# Fitting an antibody to an Immunity protein 45 domain

A greasy leucine sits in an otherwise polar stretch of loop, between a run of serines and an aspartate. It belongs to our target, an Immunity protein 45 domain-containing protein from Pseudomonadota.

Target sequence: MFEKVKLVDSRDACIWHGNILRARGKYPYEEFVDFMVFETLSEDRPHGLIVTSGYKAGLILVYLPKESSSLDGGVDREWVVSNWDKWIYPDCNVSDVYLIDKYEATPII

Starting antibody Fv: VH: QVQLVQSGAEVKKPGSSVKVSCKASGGSVSKRGVHWVRQAPGQGLEWMGIILPIADRTYYNQRFKGRVTITADESTSTAYMELSSLRSEDTAVYYCARRPDYYSRSGELAVWGQGTLVTVSS VL: DIVMTQTPLSLSVTPGQPASISCRSSQSLLSANKKNKLHWYLQKPGQSPQLLIYEASKRASGVPDRFSGSGSGTDFTLKISRVEAEDVGVYYCMQSLQYPTTFGQGTKLEIK

Computed backbone of the complex, before any changes:
């Protein structure tokens, strides 16, 4: 229910594709909004954030510049923290953002 | 399936430099960091540094920062490690390595080059 | 820098018997996403290192199930339930939480 791990408190060098950034949402989002990190086909914009929660799920929030890349090929956590307001979602303070590993698989079909 | 193929063994004199190449094939090479790791005879593994070719970003182990230069040529999918001011203690096998493209994104080094022996002797 | 300490540094095992190798880190390797950024490698004589276990407990592709990893935070263990002749080599733990990436000193496994 409550996320105990904040992005700013992480010592991880990287945020990987498939990781989720959970923020407090403002209208038109719900109380929380999830942005999942994904890999693009672009070298100029190699990463993106897509909304994965609520009625706005499926909307691409942003394509990130190559400077956002971590050395190992994911997304640089320090870049995200430093550039949160300019690039990502200034309606939520980055100090209130949670880092989530993944969604679990859907129930067996 | 990414493969890493390194240049051949070299014999060098103290004070000179060596440049080892690491060619990647069979994957997305420009978006993944290429690590360099060395191993002196009978010793453990020592991480030297990393380059992310797409962003031309590097990070060096402090122990090597003044003597190591890591570069990449995206057009040939090749990374290079150059070690200058060679000493006999630099005699080692030098490896390139990287994470898998689609595996767990935890930074494990699943793909390794075959290694390049560099011998530094008078 | 995160210091990785392996024990023992050398291990001599009768074929068919179990083996256990410890790795301790100077700070927690548990990421914000609750993943242990700790990996195990085997370097067989004359070969490059090969990945055995990633994220403390997950076996890499093609690795026999007699290899298992456990632990969290700062204390990690690699176990081999029944040592075989092909398991000879040097075992390394590695952390990928922070740069510089660091390895343990290695544990040499021999058959007696």
């Amino acid at each position: 229910m409550f996320e105990k791990v904040k992005l700013v408190d992480s010592r991880d060098a990287c945020i990987w594709h498939g990781n989720i950034l959970r923020a407090r949402g403002k209208y038109p989002y719900e109380e929380f909004v999830d942005f999942m990190v994904f890999e693009t086909l672009s070298e100029d914009r190699p990463h993106g954030l897509i909304v994965t929660s609520g009625y706005k799920a499926g909307l691409i929030l942003v394509y990130l510049p190559k400077e956002s890349s971590s050395l190992d090929g994911g997304v640089d956590r320090e870049w995200v923290v430093s550039n949160w307001d300019k690039w990502i979602y200034p309606d939520c303070n980055v100090s209130d953002v949670y880092l989530i590993d993944k969604y679990e698989a859907t129930p067996i079909i | 399936q990414v493969q890493l193929v390194q240049s051949g063994a070299e014999v060098k004199k103290p004070g000179s430099s060596v440049k080892v190449s690491c060619k990647a094939s069979g994957g997305s090479v420009s978006k993944r960091g290429v690590h360099w790791v060395r191993q002196a005879p009978g010793q453990g593994l020592e991480w030297m540094g990393i380059i992310l070719p797409i962003a031309d970003r590097t990070y060096y182990n402090q122990r090597f920062k003044g003597r190591v230069t890591i570069t990449a040529d995206e057009s040939t999918s090749t990374a290079y490690m150059e070690l200058s001011s060679l000493r006999s203690e630099d005699t080692a096998v030098y490896y390139c390595a990287r994470r898998p493209d689609y595996y767990s994104r935890s930074g494990e080094l699943a793909v390794w080059g075959q290694g390049t022996l560099v011998t530094v002797s008078s | 820098d995160i210091v990785m300490t392996q024990t023992p540094l050398s291990l001599s095992v009768t074929p068919g018997q179990p083996a256990s190798i410890s790795c301790r880190s100077s700070q927690s390797l548990l990421s914000a996403n609750k993943k242990n950024k700790l990996h195990w490698y085997l370097q067989k004589p004359g070969q490059s290192p090969q990945l055995l276990i990633y994220e403390a407990s997950k076996r890499a592709s093609g690795v026999p199930d007699r290899f298992s990893g456990s632990g969290s935070g700062t204390d990690f263990t690699l176990k081999i339930s029944r040592v075989e002749a092909e398991d000879v080599g040097v075992y390394y733990c590695m952390q990928s939480l922070q740069y510089p990436t660091t390895f343990g000193q290695g544990t040499k496994l021999e058959i007696k």

Every structure and every change in binding here comes from computation rather than measurement. Binder residues carry H: for the heavy chain or L: for the light chain, target residues have no prefix, and numbering is sequential along each chain. The starting design cannot be placed reliably on the target.

## Variant 1: H:R57K

Introducing H:R57K into the binder is predicted to raise its affinity. The antibody now has a defined pose, in which this CDR-H2 lysine hydrogen-bonds to the backbone of E67 and S69 and forms a salt bridge with D76. Its compact charged tip may fit better than arginine's broad one, though there are no earlier contacts to compare. This becomes the best design so far.

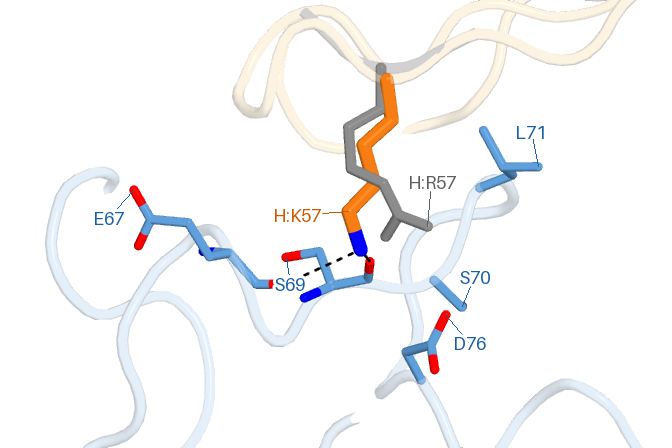
H:R57K near E67, S69 and D76, with the old side chain gray, the new one orange and target residues blue. Throughout, dashed lines are the polar contacts of just the one model drawn; a bond that most other predictions lack is treated as absent in the text.

## Variant 2: H:K31F

Introducing H:K31F is expected to lower binding. The CDR-H1 lysine hydrogen-bonds to the backbone of T40 and S42 while resting against E43 and P46. Phenylalanine touches L41, S42, E43 and P46, but its ring cannot donate those bonds, which probably explains the setback. The bond from H:S30 to E43 and the D76 salt bridge also disappear. Lysine stays.

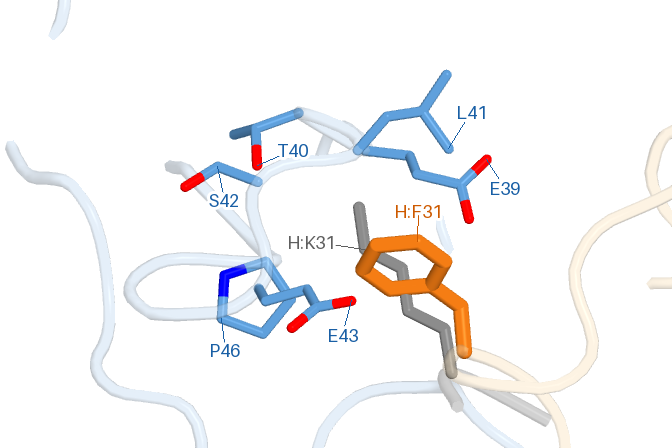
H:K31F beside T40, L41, S42, E43 and P46.

## Variant 3: H:K31L

The H:K31L variant is predicted to bind far less strongly, and no reliable pose emerges. Both hydrophobic replacements fall short, suggesting that lysine's bonds to the target backbone matter more than greasy contact. The edit is dropped.

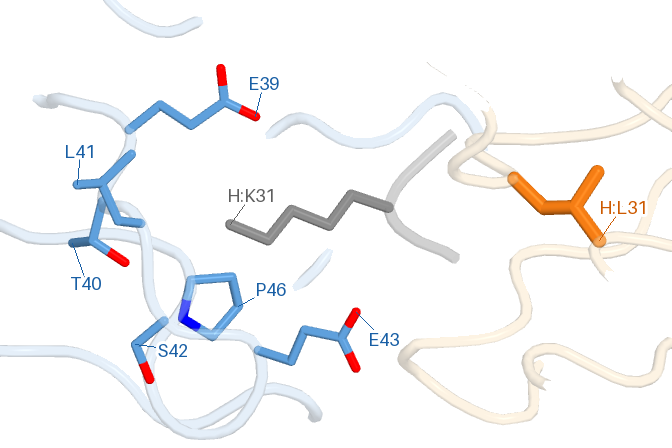
H:K31L laid onto the earlier design's pose, near T40, S42 and E43.

## Variant 4: L:A32S

Against the best design so far, L:A32S is predicted to leave binding about the same. In CDR-L1, serine keeps alanine's backbone bond to D12, trades contact with V5 for S10 and R11, and hydrogen-bonds to the R11 backbone. Heavy-chain contacts lost at L71, K66 and D76 may offset that gain. The edit is not adopted.

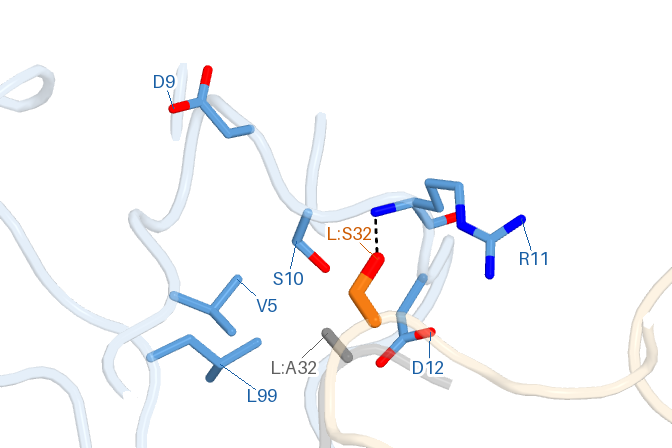
L:A32S among V5, S10, R11 and D12.

## Variant 5: L:K34Q

Introducing L:K34Q into the binder roughly preserves its predicted affinity. The CDR-L1 lysine forms a salt bridge with E3, which glutamine only grazes. That charge pair seems to contribute little, as is common when water competes for both partners. The design keeps lysine.

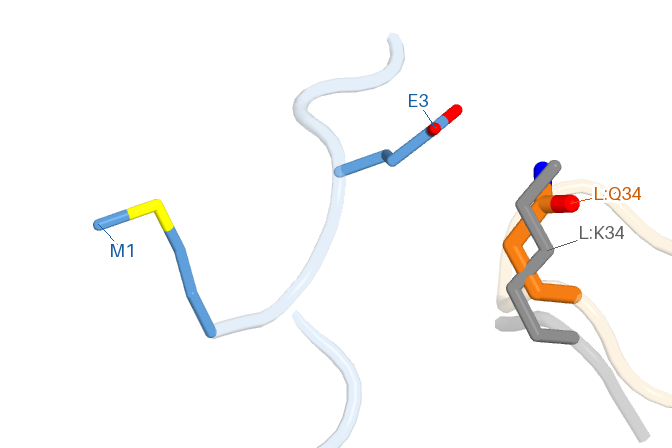
L:K34Q next to M1 and E3.

## Variant 6: H:I50F

Introducing H:I50F is expected to lower binding sharply. Isoleucine in CDR-H2 rests against L71, the target's loop leucine, whereas the variant has no dependable pose. A larger, rigid ring probably crowds this contact, hydrophobic though it is. Isoleucine stays.

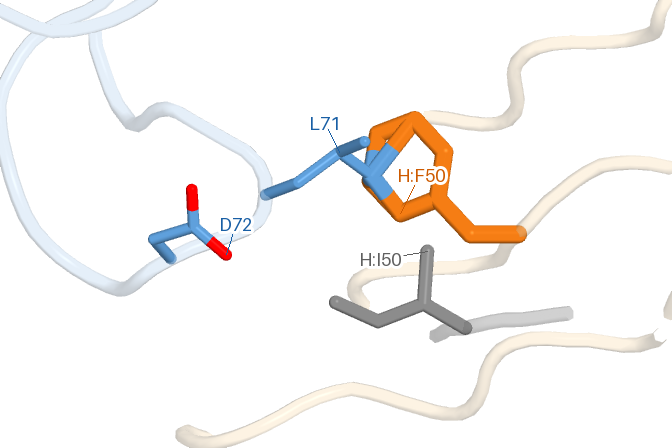
H:I50F beside L71 and D72.

## Variant 7: H:G33H

The H:G33H variant is modelled as binding far less strongly. This CDR-H1 glycine makes a backbone-to-backbone hydrogen bond with L71, and with histidine the antibody's placement becomes uncertain. So close an approach may leave no space for a side chain. The edit is discarded.

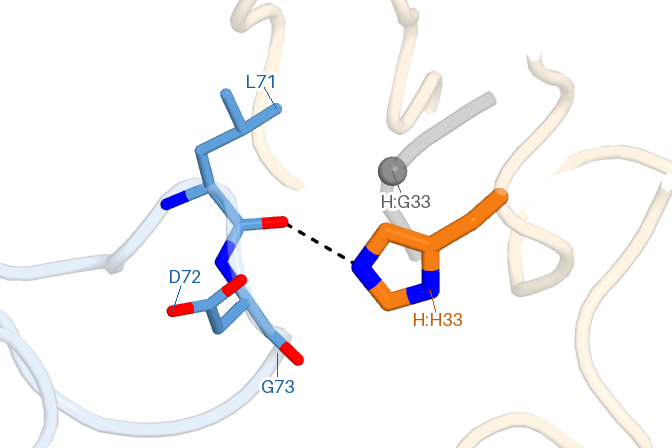
H:G33H near L71, D72 and G73.

## Variant 8: H:G33D

Against the best design so far, H:G33D is predicted to make a much poorer binder. Aspartate is smaller than histidine, yet it too yields no trustworthy pose. Repulsion from D72 could contribute, but lack of room beside L71 would explain both results. Glycine remains.

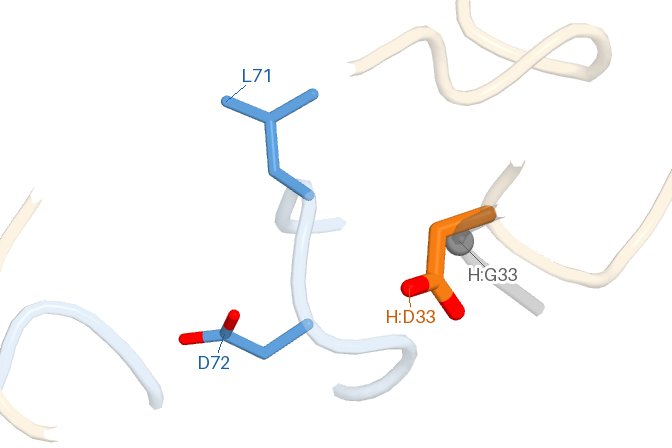
H:G33D beside L71 and D72.

## Variant 9: L:N33L

Introducing L:N33L into the binder raises its predicted affinity. The CDR-L1 asparagine hydrogen-bonds to N19 and touches D101, while leucine lies against L99, I100 and D101. Covering this partly hydrophobic patch appears to outweigh losing both the N19 bond and a bond from H:H35 to D72. The edit is carried forward alongside H:R57K.

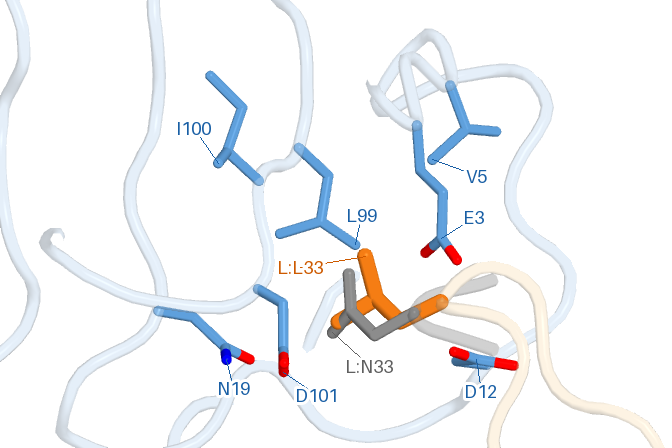
L:N33L among N19, L99, I100 and D101.

## Variant 10: H:G33W

Introducing H:G33W is expected to weaken binding greatly. Where glycine bonds to the L71 backbone, tryptophan leaves no credible pose. Histidine, aspartate and tryptophan differ widely in chemistry, so their shared result points to a need for glycine's small size or flexibility. The edit is dropped.

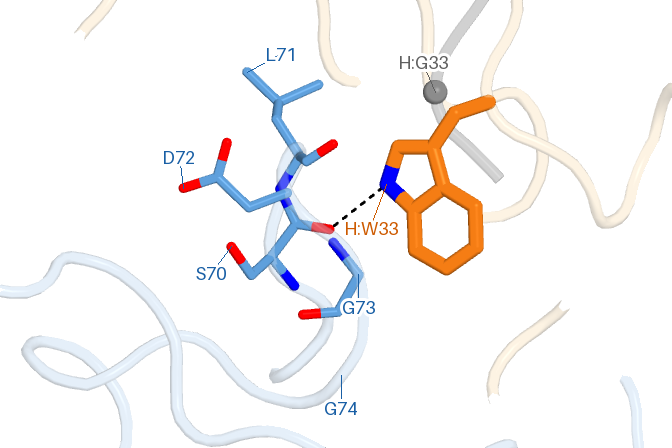
H:G33W by the target loop from S70 to G74.

## Variant 11: L:A32S

The L:A32S variant, now built on a design containing L:N33L, is predicted to bind more strongly. Serine retains alanine's contact with S10 and backbone bond to D12, adding contact with V5 and a hydrogen bond to the R11 backbone. The gain comes despite L:K35 approaching the like-charged K102.

This time no heavy-chain contacts are lost, which may explain the difference from variant 4. An edit's value can depend on its neighbours. Serine joins the best design so far.

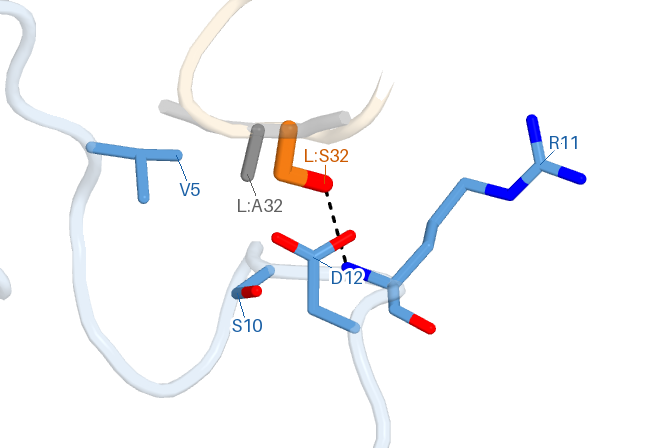
L:A32S with V5, S10, R11 and D12.

## Variant 12: H:I54L

Against the best design so far, H:I54L leaves predicted binding essentially unchanged. Both side chains touch E43, P46 and K66 from CDR-H2, so this surface seems indifferent to where they branch. Isoleucine is retained.

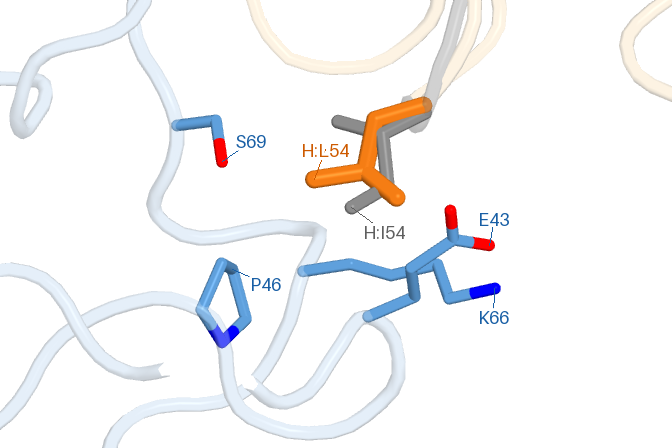
H:I54L near E43, P46 and K66.

## Variant 13: L:K35H

Introducing L:K35H into the binder keeps its computed affinity about level. The CDR-L1 lysine forms a salt bridge with D101 but sits near K102. Histidine touches and hydrogen-bonds to D101 instead, so lost attraction and relieved repulsion may cancel. The edit is not carried forward.

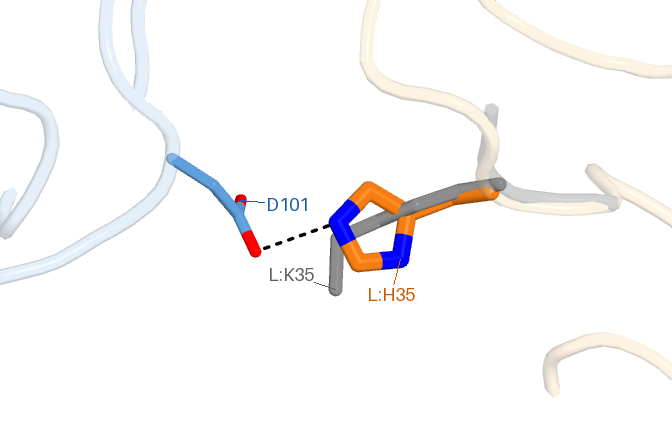
L:K35H beside D101.

## Variant 14: H:R99G

Introducing H:R99G is expected to leave binding largely intact. The CDR-H3 arginine leans on W16 and hydrogen-bonds to the D72 backbone, while glycine makes no lasting contact. The contacts do not explain why this loss is tolerated. Arginine stays.

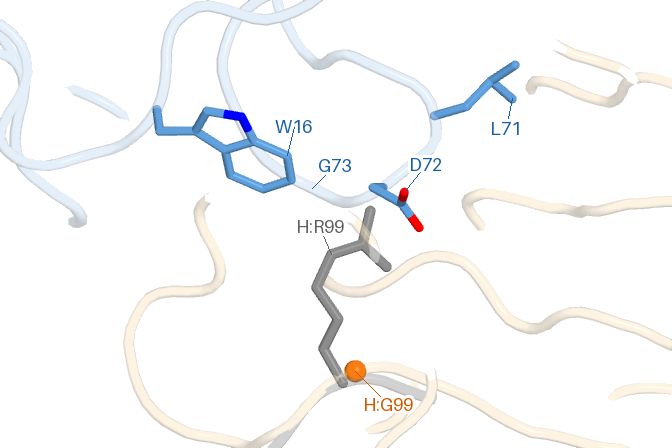
H:R99G near W16, L71 and D72.

## Variant 15: L:L33I

The L:L33I variant is predicted to bind less strongly. In the best design so far, leucine reaches E3, K4, L99 and D101. Isoleucine keeps only L99 and D101, perhaps because branching nearer the backbone limits its reach. A regained bond from H:H35 to D72 does not make up the difference, and leucine remains.

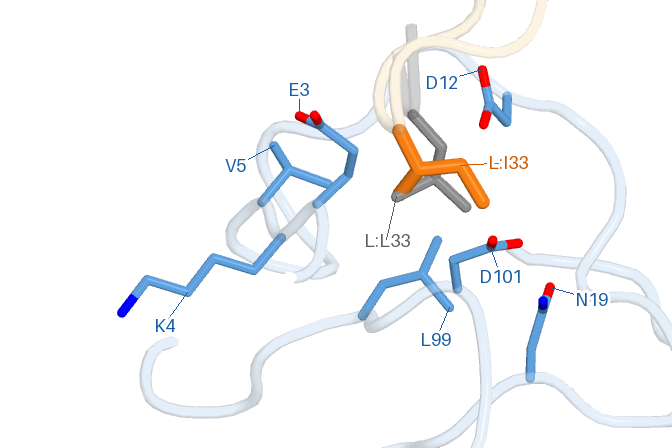
L:L33I among E3, K4, L99 and D101.

## Variant 16: L:S32R

Against the best design so far, L:S32R is predicted to make a far poorer binder. Arginine still touches V5 but gives up serine's contact with S10 and its bonds to R11 and D12. The long side chain probably cannot sit as close to this loop. The edit is rejected.

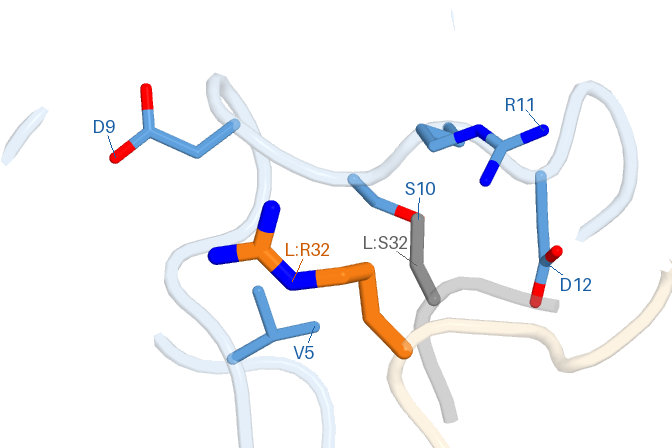
L:S32R near V5, S10, R11 and D12.

## Variant 17: L:S32H

Introducing L:S32H into the binder greatly lowers its predicted affinity. Histidine touches V5, S10 and R11 and hydrogen-bonds to the backbone of D9 and R11, but serine's backbone bond to D12 is gone. Arginine loses that bond too, while alanine keeps it, suggesting that bulk displaces the binder's backbone. Serine stays.

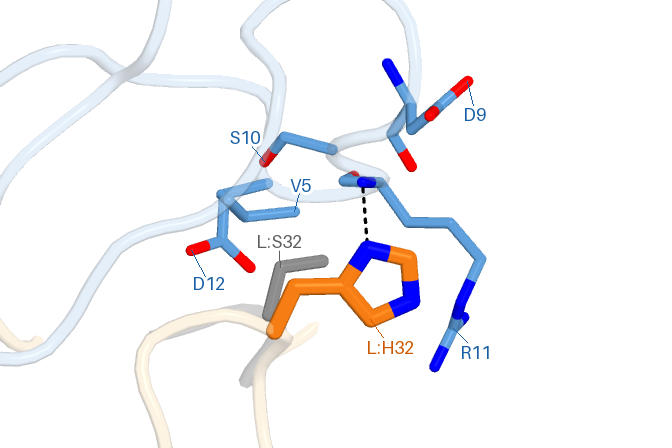
L:S32H beside V5, D9, S10, R11 and D12.

## The final design

The best design overall is H:R57K/L:A32S/L:N33L. It is predicted to bind far better than the start, with moderate confidence in the modelled interface.

Final sequence: VH: QVQLVQSGAEVKKPGSSVKVSCKASGGSVSKRGVHWVRQAPGQGLEWMGIILPIADKTYYNQRFKGRVTITADESTSTAYMELSSLRSEDTAVYYCARRPDYYSRSGELAVWGQGTLVTVSS VL: DIVMTQTPLSLSVTPGQPASISCRSSQSLLSSLKKNKLHWYLQKPGQSPQLLIYEASKRASGVPDRFSGSGSGTDFTLKISRVEAEDVGVYYCMQSLQYPTTFGQGTKLEIK

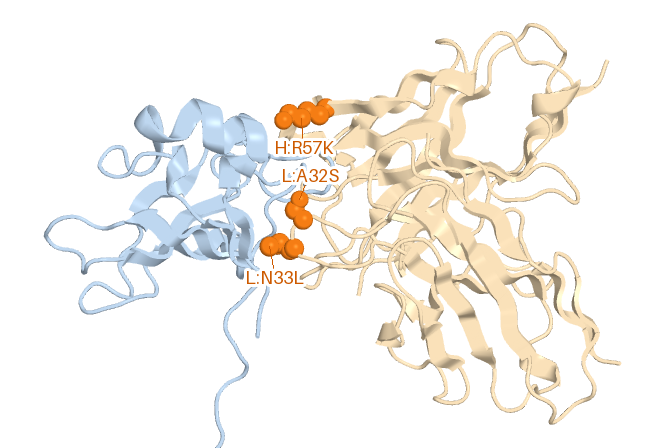
The final complex, with the target pale blue, the binder pale orange and side chains that differ from the start as orange spheres.

## What this target wants

Around L71, the predictions favor a close fit. H:I50, H:L52, H:K57 and L:Y99 surround the leucine, with isoleucine preferred over phenylalanine at H:50 and glycine preferred over every replacement tried at H:33.

Nearby, they favor lysines that bond to the target's backbone: H:K31 at T40 and S42, and H:K57 at E67 and S69. On the light chain, they favor a small serine at L:32, bonding to R11 and D12, paired with a leucine at L:33 that spans from E3 to L99.

The changes to avoid, by these predictions, are hydrophobic residues at H:31, added bulk at H:33, H:50 or L:32, and isoleucine at L:33. H:54, H:99, L:34 and L:35 look more forgiving, though each has been tried with only one replacement.